The target is an ArnR1-like winged helix-turn-helix domain-containing protein from a Candidatus Woesearchaeota archaeon, possibly a single domain of it.

Target sequence: MKEAFKATILEFLLKKNCIGGAHTPLDRVKSCIELHSKQDKKEFEQALDELVKENWVISASKRTGKGTDTHLSLNPRTLNQISEYLRTH

Starting minibinder, 70 residues: SNSEYNGVRNAVELKVERYWDENGDKASKKEIIKFGRKVLDKIMKNLDIDSPELKEEVIKMIKKFAKENQ

The site on the target combines helical residues, including E11, L14, K15, L79, N80, S83, L86 and R87, with loop residues such as N17, I19, A22 and P76. The binder lays its first helix against the helical part and its second against the loops. Nothing here is measured in a lab: structures and outcomes alike are computed. Every substitution is in the binder, and each candidate is compared with the parent, the best design up to that point.

## Candidate 1: E4P/E13Y

Both positions lie in helix 1, where E4 grazes target P76 and E13 forms a salt bridge with target R87. The binder with E4P/E13Y should bind far less avidly than the parent. P4 still grazes P76, but Y13 only brushes R87, and the backbone of binder N10 loses its hydrogen bond to that arginine. The missing charge pair is a plausible cause, though proline may also disturb the helix.

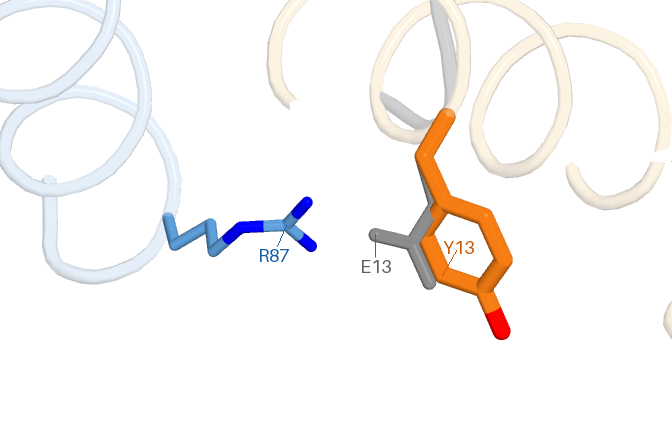
E13Y beside target R87, with the old side chain in gray, the new one in orange and target residues in blue. These views use one predicted model apiece and draw its polar contacts as dashes; the text goes by what most predictions agree on, which may be fewer bonds.

## Candidate 2: E68A

E68, in helix 3, has no lasting contact with the target. The computed verdict on E68A is inconsequential. Alanine makes no contact either, so the position probably lies outside the interface. The parent stays.

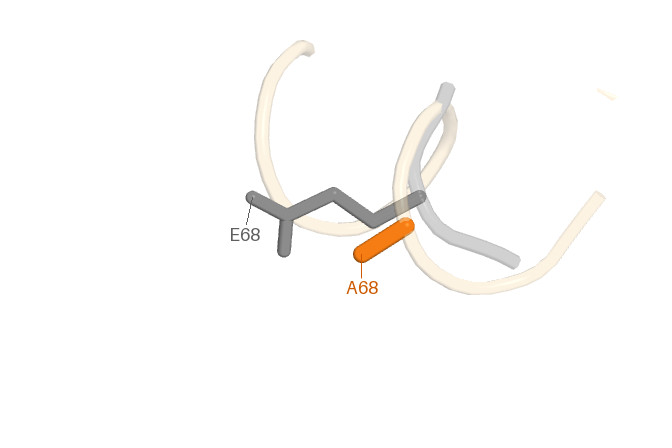
E68A, with no target residue near enough to draw.

## Candidate 3: A11T/R18H

In helix 1, A11 rests against target L79, while R18 pairs with target E11 and hydrogen-bonds to the backbone of target L86. A11T/R18H is predicted to impair binding severely. The model finds no reliable placement for the binder. Histidine lacks arginine's reach and dependable charge, and branched threonine may crowd L79; either could be responsible.

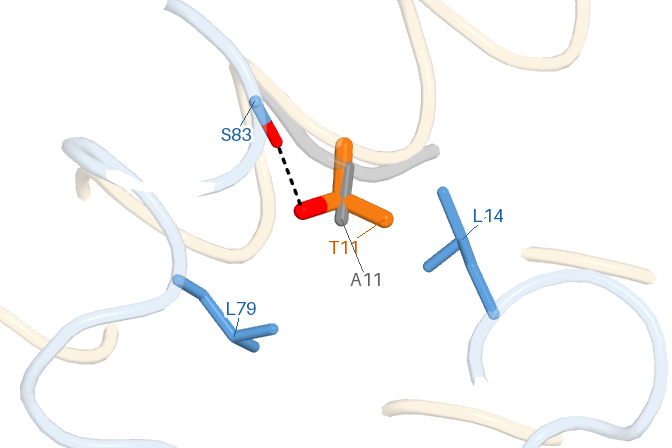
A11T with target L14, L79 and S83.

## Candidate 4: N10F/L47M

N10, in helix 1, hydrogen-bonds to target N80, E84 and R87 and sits against S83. L47, in helix 2, covers target I19 and P76. Against the parent, N10F/L47M loses heavily on predicted affinity. F10 merely leans on N80. M47 keeps leucine's partners and adds target L79, while binder A11 loses L79 and binder K15 loses a hydrogen bond to the backbone of target K15. The vanished polar network at position 10 is the likelier cause, but the pair does not isolate it.

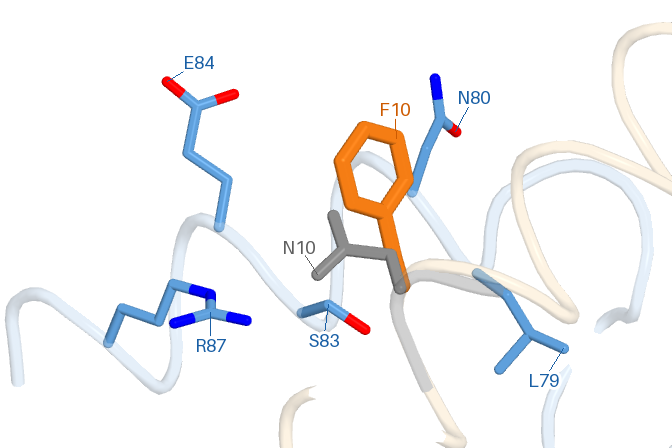
N10F with target L79, N80, S83, E84 and R87.

## Candidate 5: L14E/V39L

Binder L14, in helix 1, nestles among target L14, S83, L86 and R87; V39, in helix 2, stays clear of the target. In the modelled complex, L14E/V39L is a strongly affinity-reducing change. No dependable binding mode emerges. Burying a carboxylate between two target leucines would be costly, although V39L could also affect the binder's own fold.

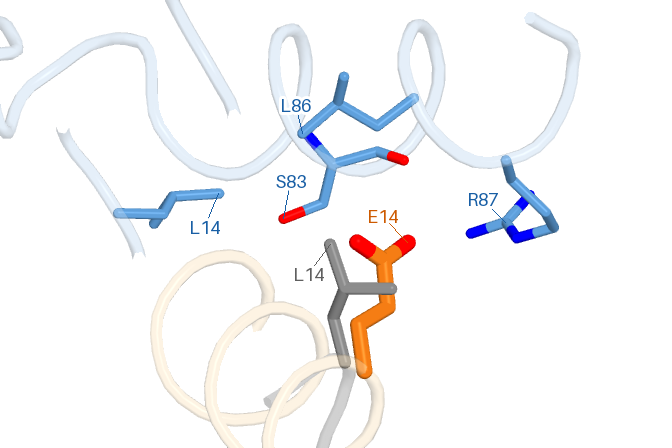
L14E with target L14, S83, L86 and R87.

## Candidate 6: N10G/L47P

These substitutions replace the asparagine bonded to target N80, E84 and R87 and the leucine over target I19 and P76. With N10G/L47P, predicted association is strongly disfavored relative to the parent. The complex cannot be modelled with confidence. Glycine has no side chain to bond with, and both new residues tend to destabilize helices, so contacts and fold may both suffer.

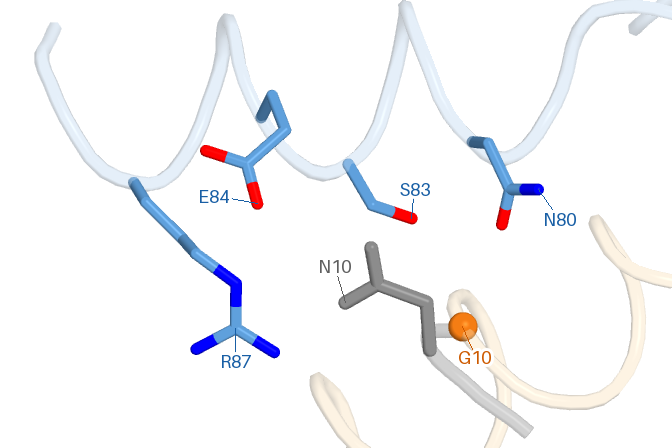
N10G with target N80, S83, E84 and R87.

## Candidate 7: N10H

Here N10, with its hydrogen bonds to target N80, E84 and R87, changes alone. The binder with N10H should bind much less avidly than the parent. H10 touches N80 but makes none of those bonds. Polarity alone seems insufficient: the ring probably cannot put its nitrogens where the small amide needs to be.

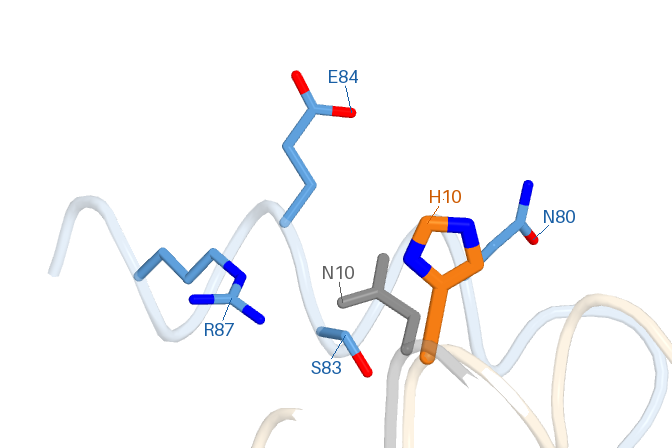
N10H with target N80, S83, E84 and R87.

## Candidate 8: N10R/L14V

Binder N10 and L14 sit one helical turn apart, and both contact target S83 and R87. The computed verdict on N10R/L14V is highly detrimental. The binder's position is left uncertain. Arginine would bring bulk and positive charge near R87, and valine may be too short to reach the target's leucines, but their shares cannot be separated.

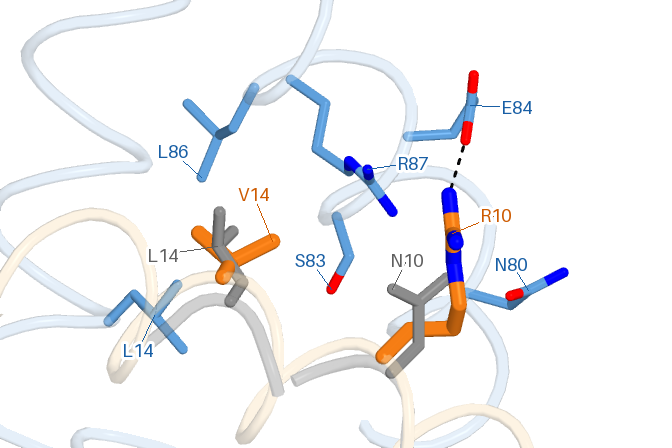
N10R/L14V with target L14, N80, S83, E84, L86 and R87.

## Candidate 9: S3N

S3, at the start of helix 1, only skims target R77. S3N probably makes no difference to binding, by the model's estimate. N3 gains a hydrogen bond to the backbone of R77, but an exposed bond at the rim may do little more than replace one to water. The substitution is not kept.

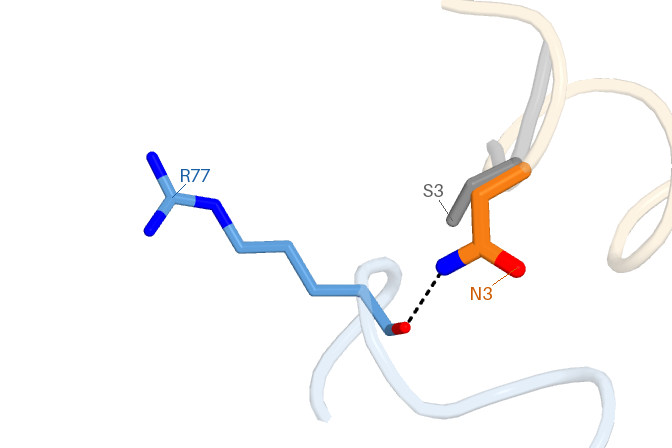
S3N with target R77.

## Candidate 10: N10Y

Tyrosine replaces the amide that links helix 1 to target N80, E84 and R87. Against the parent, N10Y loses by a wide margin on predicted affinity. Like phenylalanine and histidine, Y10 only lies against N80. Its hydroxyl restores no hydrogen bond, which again suggests that a ring fits poorly here.

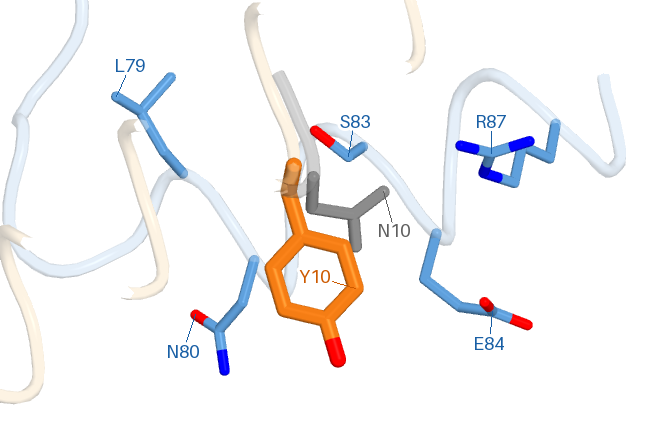
N10Y with target L79, N80, S83, E84 and R87.

## Candidate 11: A11D

The methyl group of binder A11 meets target L79. In the modelled complex, A11D sharply reduces affinity. No trustworthy arrangement of the two chains is found. This single substitution suggests that a larger, charged side chain is unwelcome against that hydrophobic surface, a reading compatible with the earlier threonine candidate.

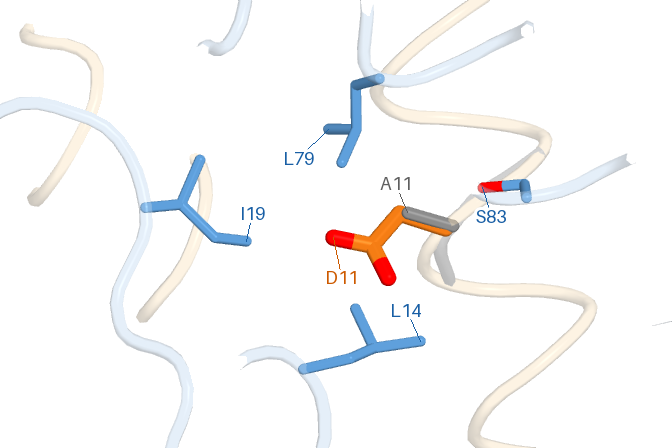
A11D laid onto the parent's pose, with target L14, I19, L79 and S83.

## Candidate 12: N10Q

Glutamine lengthens by one methylene the side chain that bonds to target N80, E84 and R87. With N10Q, predicted association is disfavored relative to the parent, though less severely than with the rings. Q10 contacts N80 without hydrogen-bonding. Since the amide is unchanged, its exact reach appears to matter. The starting design remains the parent.

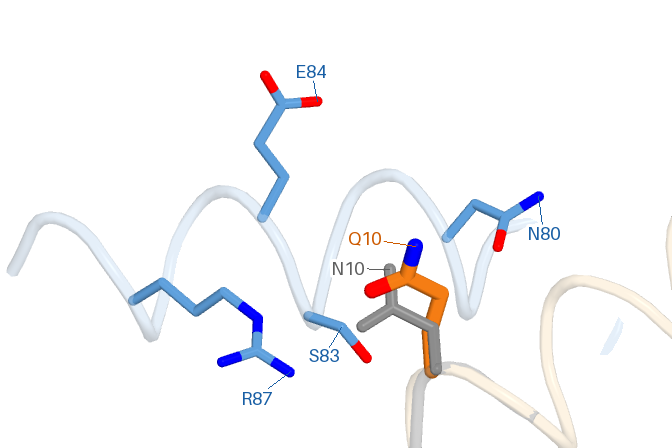
N10Q with target N80, S83, E84 and R87.

## Candidate 13: N6S

N6, one turn before N10 in helix 1, makes only glancing contact with target N80. The binder with N6S should bind more avidly than the parent. S6 hydrogen-bonds to N80, perhaps because the shorter side chain places its polar group better. Binder N10 meanwhile gives up its contact with target S83, its bond to E84 and its backbone bond to R87, so not all of its original network seems necessary. This candidate becomes the parent.

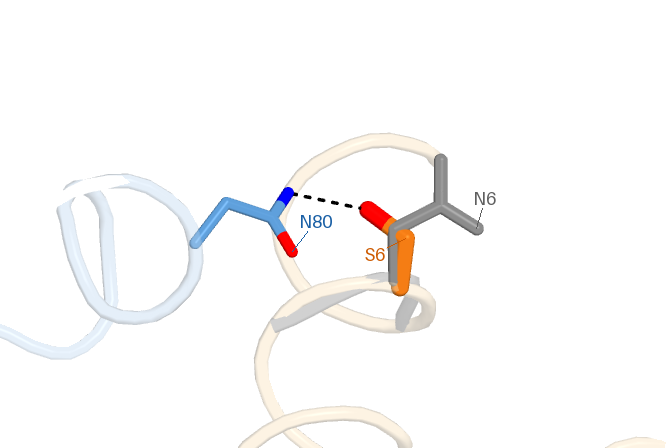
N6S with target N80.

## Candidate 14: V8L

V8, in helix 1, lightly touches target L79. The computed verdict on V8L is beneficial. L8 still only brushes L79, while binder N10 regains its contact with target S83. The contacts at position 8 do not explain the gain; leucine's greater helix propensity may help. V8L is carried forward alongside N6S.

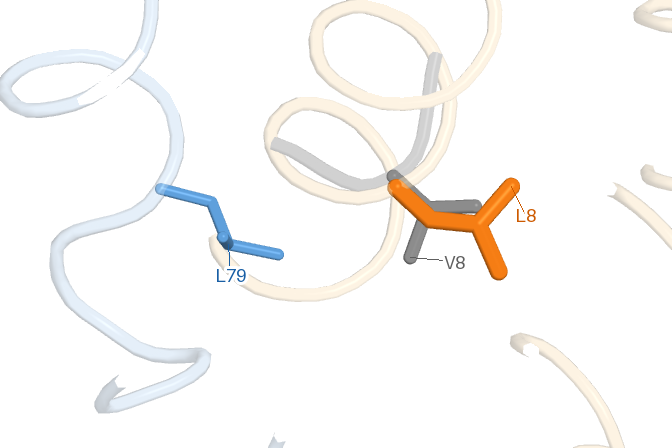
V8L with target L79.

## Candidate 15: S3E/E4V

In this parent, S3 skims target P76 and N80, and E4 lies against P76. S3E/E4V is predicted to improve binding. V4 rests on both P76 and R77 of the target, while E3 grazes R77, N80 and Q81 without a salt bridge. Valine plausibly suits the proline ring and arginine's aliphatic stem, but neither substitution is tested alone. Both join the parent.

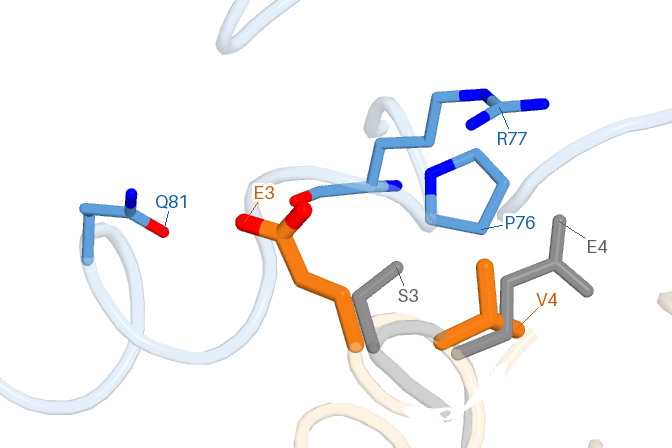
S3E/E4V with target P76, R77 and Q81.

## Candidate 16: E22D/L47T

E22, in helix 1, has no persistent target partner, and L47 covers target I19 and P76. Against the parent, E22D/L47T ties on predicted affinity. D22 remains unengaged. T47 keeps P76 and loses I19, while binder N46 gains a backbone-to-backbone hydrogen bond with target G21 that may compensate. Position 47 thus seems to have some latitude. The parent is unchanged.

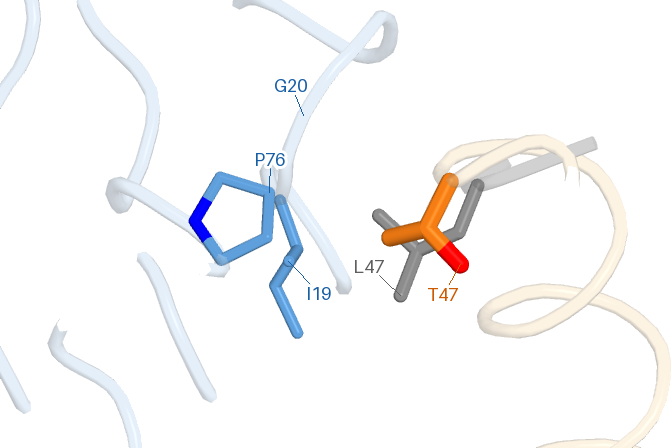
L47T with target I19, G20 and P76.

## Candidate 17: N46S

N46, in helix 2, hydrogen-bonds to the backbone of target N17 and touches A22. In the modelled complex, N46S is an affinity-reducing change. S46 bonds to the backbone of target I19 instead, the A22 contact disappears, and binder K42 loses touch with target N17. Serine is probably too short to hold this loop as asparagine does, and it is not kept.

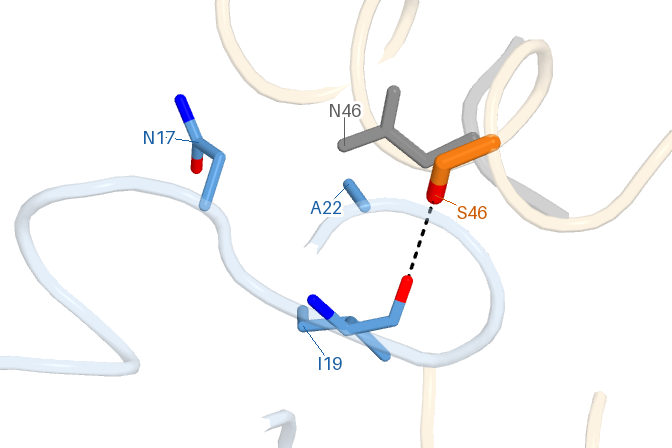
N46S with target N17, I19 and A22.

## Candidate 18: K15L

Binder K15, in helix 1, lies against target L14 and hydrogen-bonds to its backbone and to target N17. With K15L, predicted association is on par with the parent. L15 trades those bonds for packing against target L14 and K15. The backbone of binder G7 gains a bond to target N80, and binder E22 pairs with target K15 but approaches the like-charged E11. Binder L14 loses contact with target L14. Gains and losses apparently cancel, and the parent stays.

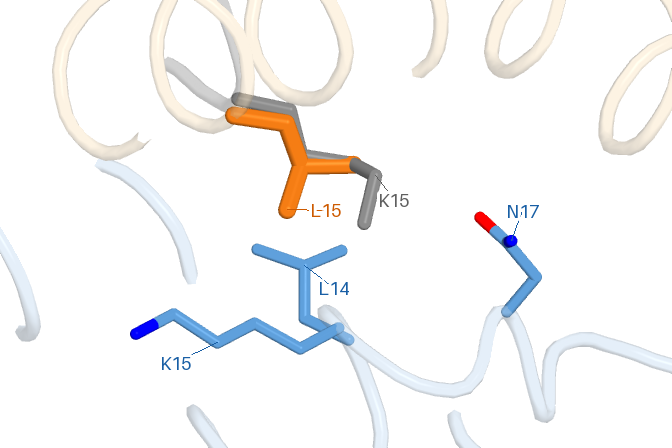
K15L with target L14, K15 and N17.

## The best design

Candidate 15, carrying S3E/E4V/N6S/V8L, is the best overall. Its interface is modelled with confidence, and it is predicted to bind far better than the starting design.

Final sequence: SNEVYSGLRNAVELKVERYWDENGDKASKKEIIKFGRKVLDKIMKNLDIDSPELKEEVIKMIKKFAKENQ

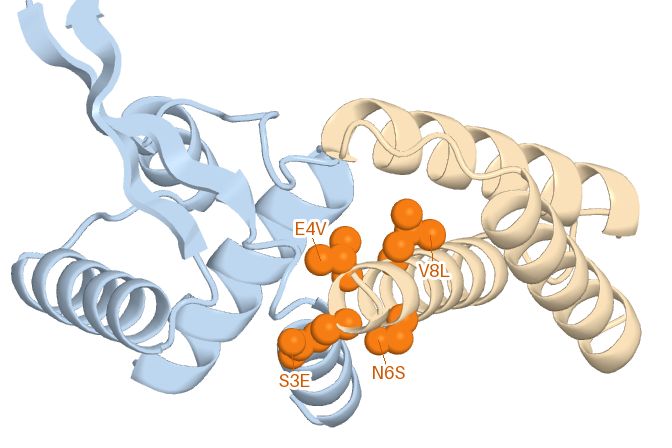
The final complex, with the target in pale blue, the binder in pale orange and side chains that differ from the start as orange spheres.

## What this target wants

The predictions favor a first helix with asparagine at binder position 10, hydrogen-bonded to target N80, and alanine at 11. The best design also keeps L14 against target L14 and L86, E13 and E17 paired with target R87, and R18 paired with target E11. Support for L14, E13 and R18 comes only from double substitutions, and E17 is untested.

The predicted gains all come near the start of that helix: serine at 6 bonding to target N80, leucine at 8, and glutamate at 3 together with valine at 4 beside target P76 and R77. On helix 2, the predictions favor asparagine at 46 to hold the target's N17 loop, with I43 and L47 covering target I19. Binder positions 3, 15, 22, 47 and 68 each tolerate at least one alternative.

The predictions argue against rings or a longer amide at 10 and aspartate at 11, and against shortening N46 to serine. Less certainly, they disfavor a charged or smaller residue at 14, removing the salt bridges at 13 and 18, and putting proline or glycine into the contact helices.